Biochemist: The target is a phasin domain-containing protein from Oceanospirillaceae: MNAVNNPFADFFKPELTQEVANLFKPMQTLAEVNTKTVETLVALQKAYVEELANASVEQFKTLCECKDPKSALDLQVQFYKSVEAKMTDTAEKSVAAMNVAKDAYVSTVEESGKKVTEMAEEAAKKVADLKVA

The starting minibinder has 68 residues: DDEEDEEMMSQAHQFAKILLAAGGDAGDSDDSGEIATFAVNQIANFVLFRKKMRKILKELEKLRDEED

The two are predicted to dock like this:
């Protein structure tokens, strides 16, 4: 005894509603990863700018008090070395955050692709079953 | 060091590439494009500024050594 399913009944089935919700979950996850990544990158940049600004003000004050050219050169060498180290640290942390986000994107997309493929195969099977040969 | 800079730029471009592909799937590509551009520009600006800083440091060290 074969029952012919009403296509409109599928819109009201709890199983179909759950399948649609499962497809939206990856989109929400990707949006959350984007938000977190932007927050992390902005926070790193802000901390770097604040640290650099504070260090620059202190360096300026120190140079204004310094009267020996040799000492002033030493202070400038140390300052530029410190700034370059802070820049490198910030860049390394930024790349690390990008890599974490990249891994999350890849994992989410791969999981979503598997679900879409499974749904497409099930739909094709249902269509094939409904055909009159 | 030029090899380190190239690696950081490569990683930023890989991130942007994945983000644009994933953002297209999410259906909000405008935000993804802005994030990708921000990330690549952040690393590019770092590389440019670090090269300038190293150049200045080298000149300062040269002047300091000549004082000796």
């Amino acid at each position: 005894m074969n029952a012919v399913n009403n296509p409109f009944a599928d819109f009201f089935k709890p199983e179909l509603t759950q399948e649609v919700a499962n497809l939206f979950k990856p989109m929400q996850t990707l949006a959350e990863v984007n938000t977190k990544t932007v927050e992390t990158l902005v926070a790193l940049q802000k901390a770097y700018v604040e640290e650099l600004a504070n260090a620059s003000v202190e360096q300026f004050k120190t140079l204004c008090e310094c009267k020996d050219p040799k000492s002033a050169l030493d202070l400038q060498v140390q300052f530029y070395k410190s700034v370059e180290a802070k820049m490198t640290d910030t860049a390394e942390k930024s790349v690390a955050a990008m890599n974490v986000a990249k891994d999350a994107y890849v994992s989410t997309v791969e999981e979503s692709g598997k679900k879409v493929t499974e749904m497409a195969e099930e739909a094709a099977k249902k269509v094939a079953d409904l055909k009159v040969a | 060091d030029d090899e380190e800079d190239e690696e950081m730029m490569s990683q930023a471009h890989q991130f942007a590439k994945i983000l644009l592909a994933a953002g297209g799937d999410a259906g909000d590509s405008d935000d993804s494009g802005e994030i990708a551009t921000f990330a690549v520009n952040q690393i590019a600006n770092f590389v440019l500024f670090r090269k300038k800083m190293r150049k200045i440091l080298k000149e300062l060290e040269k002047l300091r050594d000549e004082e000796d």

Where does it sit?

Structural biologist: Its two helices lie along a helical, largely nonpolar target surface, running from Leu73 past Tyr80, Met87 and Met98 to Tyr105. All structures and outcomes here are computed, with no experimental confirmation.

Biochemist: Call the best design so far the template; edited residues are the binder's, and their partners the target's. What about phenylalanine 15 to valine with leucine 60 to histidine?

Structural biologist: Phe15 rests against Met98, Ala101 and Tyr105, and Leu60 against Gln76 and Tyr80. This variant is predicted to destabilize the complex sharply. No reliable arrangement emerges, possibly because two separate hydrophobic patches suffer together.

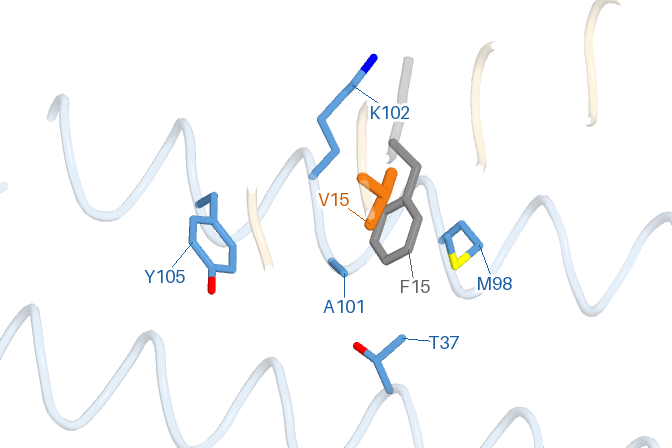
Phenylalanine 15 to valine near target Met98 and Tyr105, with the old side chain gray, the new orange and the target blue. Throughout, dashed lines are the polar contacts of just the one model drawn; the text goes by what most predictions agree on, which may be fewer bonds.

Biochemist: Phenylalanine 15 to leucine with leucine 19 to tyrosine?

Structural biologist: Both original residues touch Tyr105. The pair is predicted to destabilize the complex greatly. The binder's placement becomes uncertain, so contacts cannot explain why.

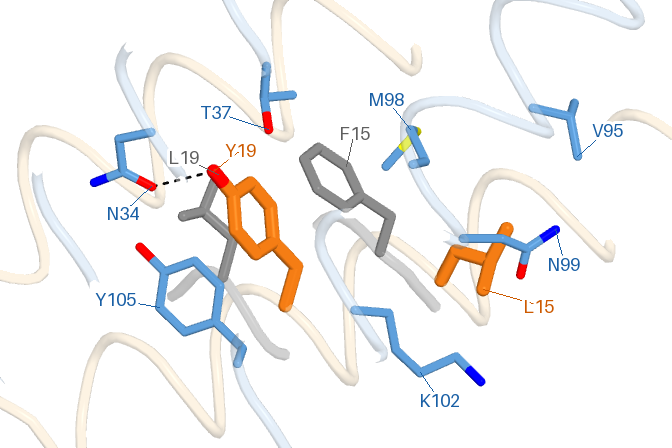
Phenylalanine 15 to leucine and leucine 19 to tyrosine, near target Met98 and Tyr105.

Biochemist: Isoleucine 18 to phenylalanine with leucine 19 to valine?

Structural biologist: Ile18 meets Lys102, Tyr105 and Val106, while Leu19 shares Tyr105. These edits are predicted to stabilize the complex, and both enter the template. Phe18 keeps the same partners, and Val19 grazes Asn34 and Tyr105. A broad ring beside a smaller neighbor may fit better around Tyr105.

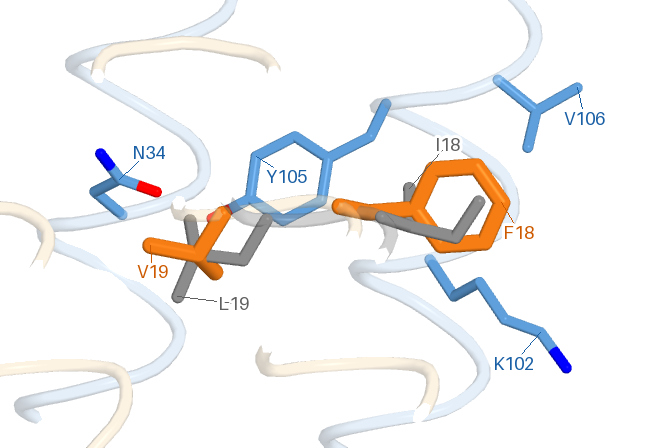
Isoleucine 18 to phenylalanine and leucine 19 to valine, near target Tyr105.

Biochemist: Glutamate 4 to lysine with glutamate 67 to asparagine?

Structural biologist: Glu4 lies near the similarly charged Glu92; Glu67 brushes Lys70 and Leu73. Predicted stability hardly moves, so the template stays. Asn67 remains peripheral, and Lys4 forms a salt bridge with Glu92, perhaps worth little in competition with water.

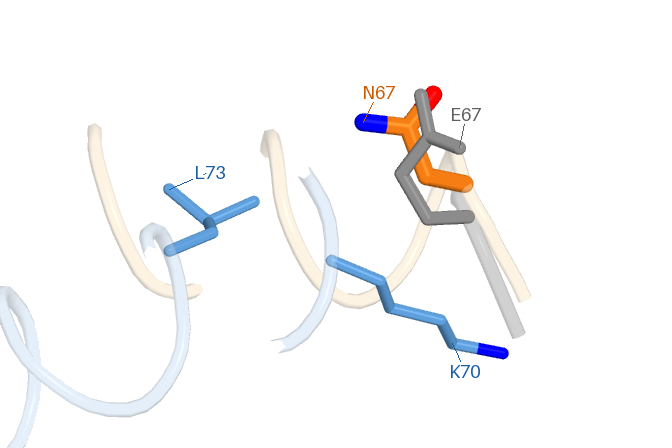
Glutamate 67 to asparagine, near target Lys70 and Leu73.

Biochemist: What of methionine 8 to leucine, phenylalanine 15 to tyrosine and alanine 22 to isoleucine?

Structural biologist: Met8 covers Ala91 and Val95; Phe15 meets Thr37, Met98 and Ala101; Ala22 touches Leu30. The prediction is essentially unchanged, and none is kept. Those contacts persist, with Tyr15 adding Lys102 and Ile22 adding Tyr105. Tyrosine probably preserves the ring's packing.

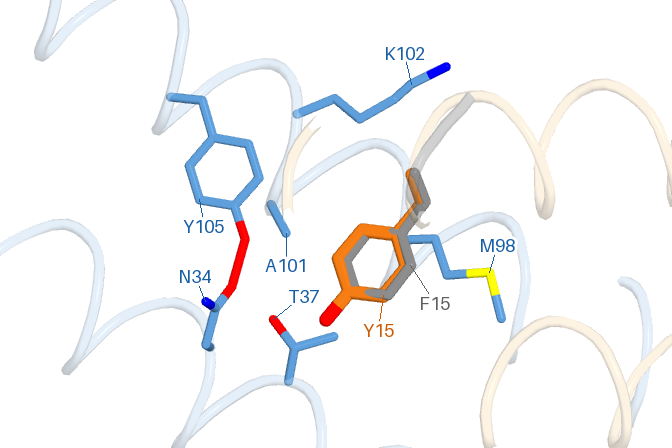
Phenylalanine 15 to tyrosine, near target Met98, Ala101 and Lys102.

Biochemist: Serine 32 to alanine, isoleucine 43 to methionine and phenylalanine 46 to leucine?

Structural biologist: Ser32 has no consistent partner. Ile43 contacts Val95 and Met98, and Phe46 contacts Tyr48, Thr90 and Ala91. Together the edits are predicted to stabilize the complex and are carried forward. Leu46 retains those partners, Met43 touches the target only lightly, and Ala32 stays free. The contacts offer little explanation, though alanine generally favors helices.

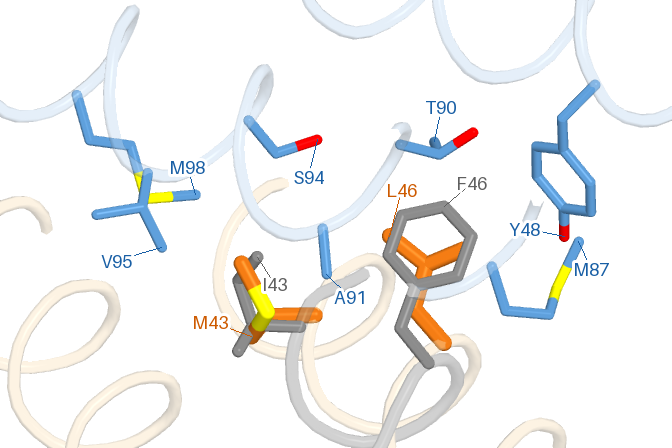
Phenylalanine 46 to leucine and isoleucine 43 to methionine, near target Tyr48, Ala91 and Met98.

Biochemist: Phenylalanine 15 to leucine with phenylalanine 18 to histidine?

Structural biologist: Both rings touch Tyr105, with Phe15 also reaching Thr37, Met98 and Ala101. Replacing them is predicted to destabilize the complex severely. Leu15 loses Thr37; His18 keeps its partners but is more polar. Reduced hydrophobic coverage is a plausible cause.

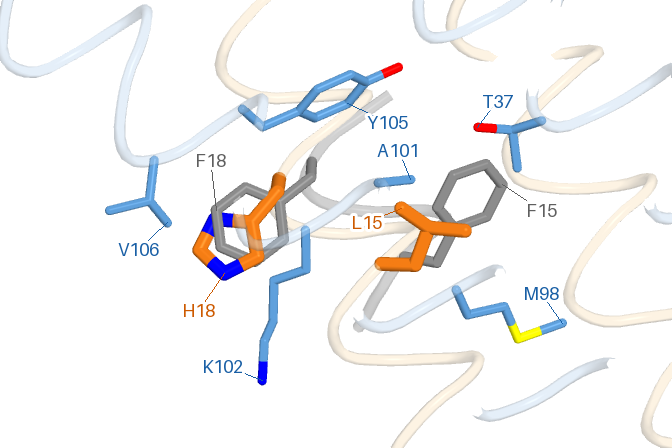
Phenylalanine 15 to leucine and phenylalanine 18 to histidine, near target Met98 and Tyr105.

Biochemist: Valine 19 to leucine, glutamine 42 to asparagine, phenylalanine 49 to methionine and isoleucine 56 to aspartate?

Structural biologist: Val19 meets Asn34 and Tyr105, Gln42 hydrogen-bonds to Leu41's backbone, Phe49 covers Leu52 and Met87, and Ile56 touches Tyr80. The combination is predicted to destabilize the complex greatly. The backbone bond disappears, as does packing on Asn34 and Leu52. Asp56 puts a charge against Tyr80, which may be costly, though no edit is isolated.

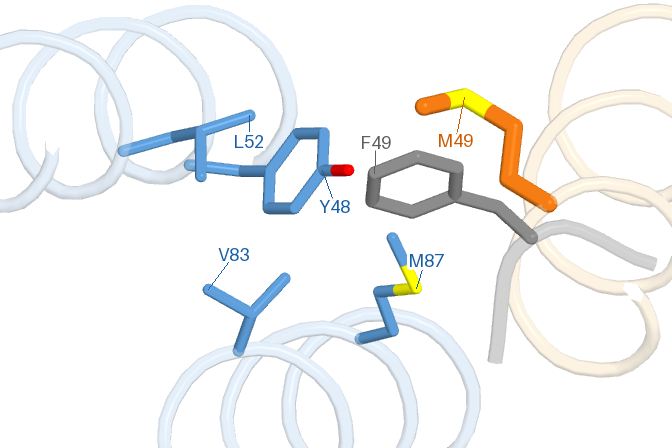
Phenylalanine 49 to methionine, near target Leu52 and Met87.

Biochemist: How about alanine 12 to tyrosine with arginine 50 to lysine?

Structural biologist: Ala12 sits against Met98; Arg50 lies along Glu84 and Met87 and hydrogen-bonds to Thr88. A large destabilization is predicted. Tyr12 gains hydrogen bonds to Ser94 and Ala91's backbone, but Lys50 lacks the Thr88 bond. Binder Gln11, Gln14 and Phe18 lose contacts, suggesting that the bulk displaces their helix.

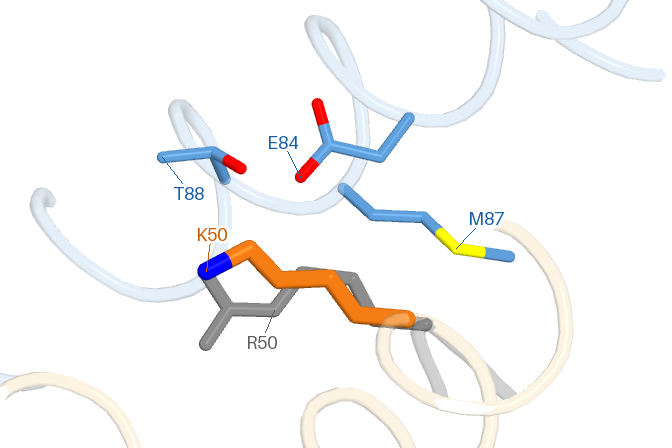
Arginine 50 to lysine, near target Glu84, Met87 and Thr88.

Biochemist: Alanine 12 to valine, phenylalanine 15 to glutamate and phenylalanine 49 to tryptophan?

Structural biologist: Ala12 and Phe15 share Met98, while Phe49 meets Leu52 and Met87. This set is predicted to destabilize the complex heavily. There is no dependable structure, but burying glutamate in a nonpolar patch is a likely penalty.

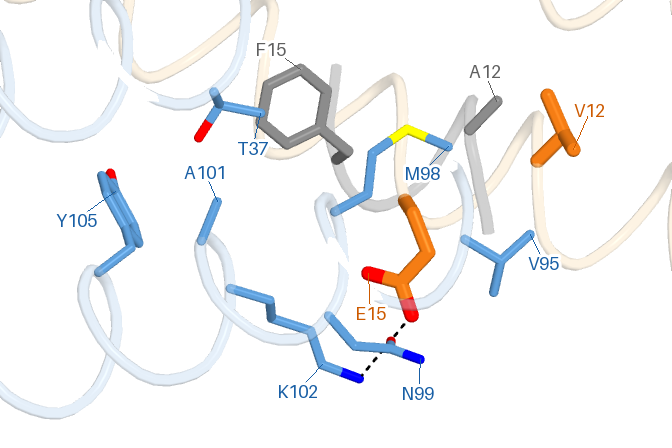
Phenylalanine 15 to glutamate and alanine 12 to valine, near target Met98 and Ala101.

Biochemist: Alanine 12 to isoleucine with glutamine 42 to lysine?

Structural biologist: Their present partners are Met98 and Leu41, respectively. The modelled complex is strongly destabilized. Ile12 still touches Met98, whereas Lys42 trades the backbone bond for contact with Gln45. Crowding at 12 or the new charge could be responsible.

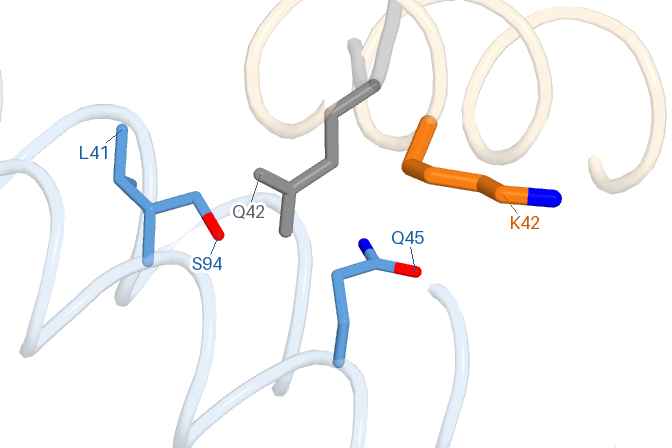
Glutamine 42 to lysine, near target Leu41 and Gln45.

Biochemist: Methionine 43 to phenylalanine with glutamate 67 to aspartate?

Structural biologist: Met43 skims Ala91, Ser94, Val95 and Met98; Glu67 touches Lys70. The variant is predicted to be neutral, leaving the template alone. Phe43 packs more closely, but Asp67 makes only glancing contact and the binder's first helix exchanges some partners, so gains and losses may cancel.

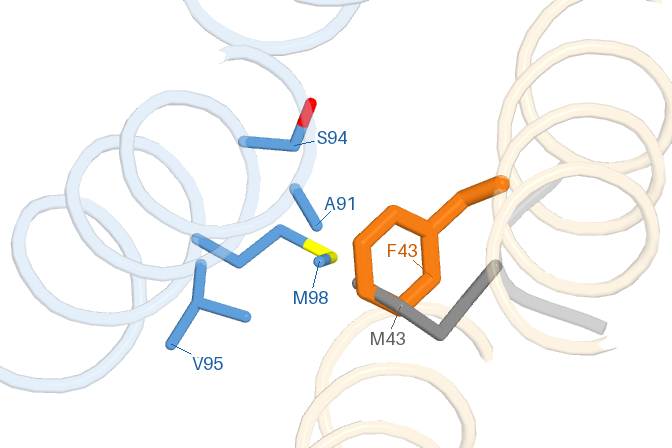
Methionine 43 to phenylalanine, near target Ala91, Val95 and Met98.

Biochemist: Arginine 50 to glutamate with leucine 57 to valine?

Structural biologist: Arg50 bonds to Thr88 beside Glu84, and Leu57 spans Val77, Tyr80 and Lys81. These edits are predicted to destabilize the complex sharply. Glu50 loses that bond and faces Glu84, whose salt bridge with binder Arg54 disappears; Val57 misses Val77. Charge repulsion and thinner packing may both contribute.

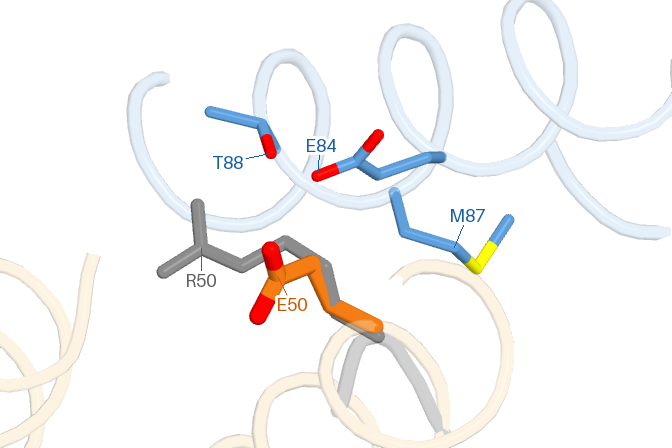
Arginine 50 to glutamate, near target Glu84 and Thr88.

Biochemist: What about methionine 53 to valine with glutamate 67 to phenylalanine?

Structural biologist: Met53 lies against Tyr80 and Val83, and Glu67 against Lys70. The pair is predicted to stabilize the complex and joins the template. Val53 meets Val83, Glu84 and Met87, while Phe67 covers Lys70 and Leu73, possibly extending the hydrophobic interface. Either edit could account for the gain.

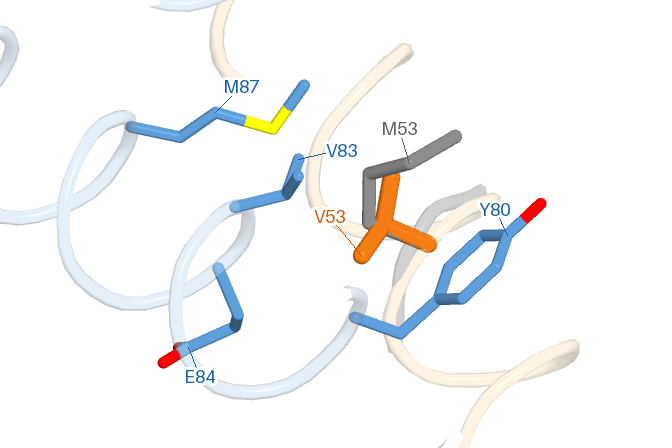
Methionine 53 to valine, near target Tyr80, Val83 and Met87.

Biochemist: Glutamate 61 to isoleucine with phenylalanine 67 to leucine?

Structural biologist: Glu61 touches Val77 and pairs with Lys81; Phe67 covers Lys70 and Leu73. Computed stability holds steady, so neither is adopted. Ile61 keeps Val77 without the salt bridge, and Leu67 only brushes its partners, suggesting this end tolerates variation.

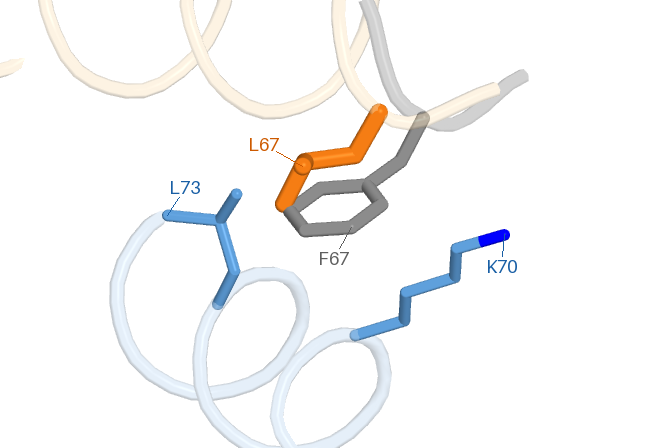
Phenylalanine 67 to leucine, near target Lys70 and Leu73.

Biochemist: Phenylalanine 15 to leucine, aspartate 25 to serine, leucine 60 to aspartate and aspartate 68 to proline?

Structural biologist: Phe15 occupies the Met98 patch, and Leu60 contacts Leu73, Gln76 and Tyr80. Asp25 grazes Met27, and Asp68 grazes Lys70. The variant is predicted to destabilize the complex severely. The binder cannot be placed reliably; losing the ring and charging a hydrophobic position are plausible causes.

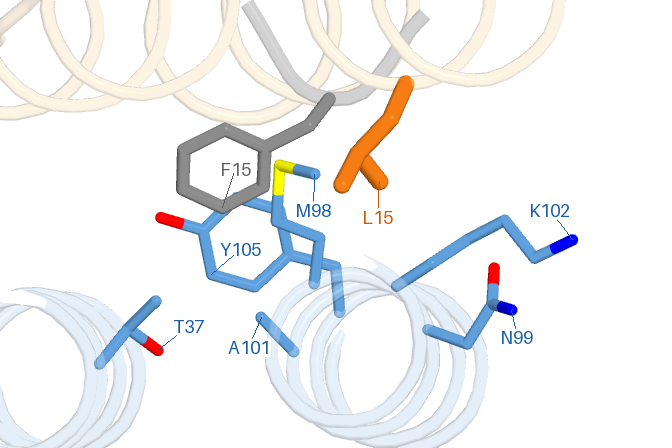
Phenylalanine 15 to leucine, near target Met98, Ala101 and Tyr105.

Biochemist: Methionine 8 to phenylalanine, alanine 22 to valine, aspartate 28 to isoleucine and isoleucine 35 to leucine?

Structural biologist: Met8 meets Ala91 and Val95, Ala22 meets Leu30, and Ile35 meets Asn34 and Val38. Asp28, in the loop, has no lasting partner. All four are kept, since together they are predicted to stabilize the complex. Phe8 now contacts Ala91 and Glu92, Val22 reaches Tyr105, and Leu35 touches Asn34 and Thr37. Ile28 covers Met27 and Leu30, so added nonpolar burial may help.

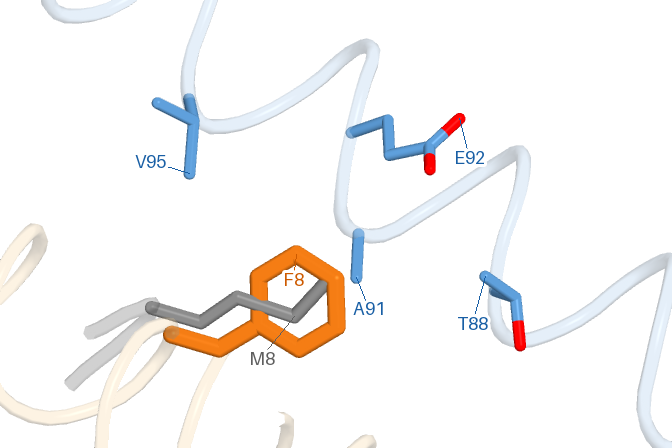
Methionine 8 to phenylalanine, near target Ala91 and Glu92.

Biochemist: Glutamine 42 to threonine with phenylalanine 49 to glutamine?

Structural biologist: Gln42 hydrogen-bonds to Gln45 and Leu41's backbone, and Phe49 rests on Met87. No appreciable change is predicted, and the template stands. Thr42 just reaches Gln45, while Gln49 keeps Met87, so those bonds and that ring appear dispensable.

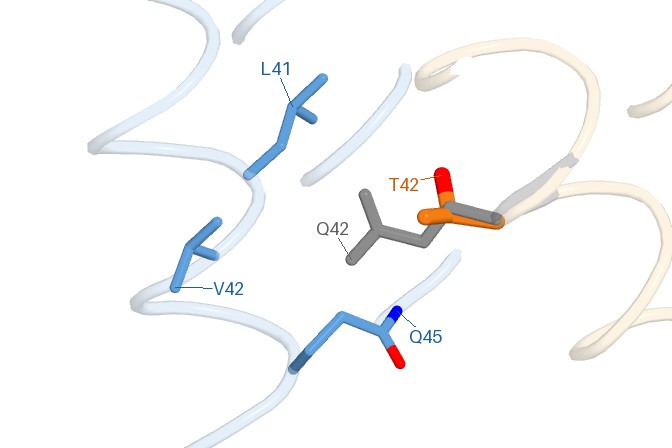
Glutamine 42 to threonine, near target Leu41 and Gln45.

Biochemist: Which design comes out best?

Structural biologist: The current template, confidently modelled and predicted to form a far more stable complex than the start. It carries Phe8, Phe18, Val19, Val22, Ile28, Ala32, Leu35, Met43, Leu46, Val53 and Phe67: DDEEDEEFMSQAHQFAKFVLAVGGDAGISDDAGELATFAVNQMANLVLFRKKVRKILKELEKLRDEFD

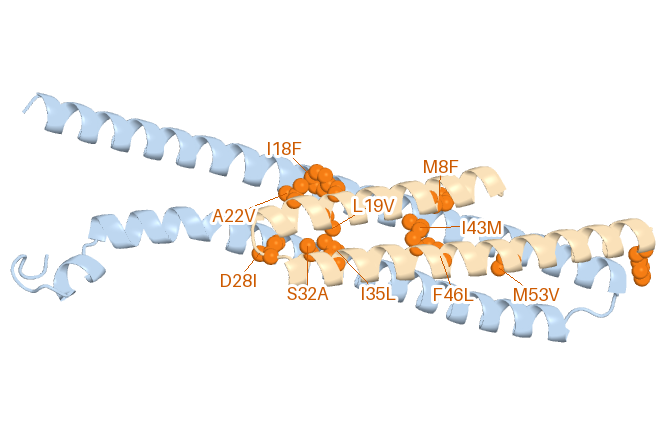
The final complex, with the target pale blue, the binder pale orange and side chains that differ from the start as orange spheres.

Biochemist: So what does this target want from a binder?

Structural biologist: The predictions favor a long hydrophobic face, although grouped edits make each position's role an inference. That means aromatic rings at binder positions 15 and 18, against target Met98 and Tyr105, with a small residue at 12. Aliphatic side chains suit 46, 53, 56, 57 and 60, along the target stretch from Gln76 to Ala91. Arginine suits 50, beside target Glu84 and Thr88, and nonpolar residues at 28 and 67 may extend the interface.

The predictions disfavor variants that remove the ring at 15, enlarge 12, put lysine at 42, or bring acidic side chains to 15, 50, 56 or 60. Salt bridges at binder positions 4 and 61 seem to matter little.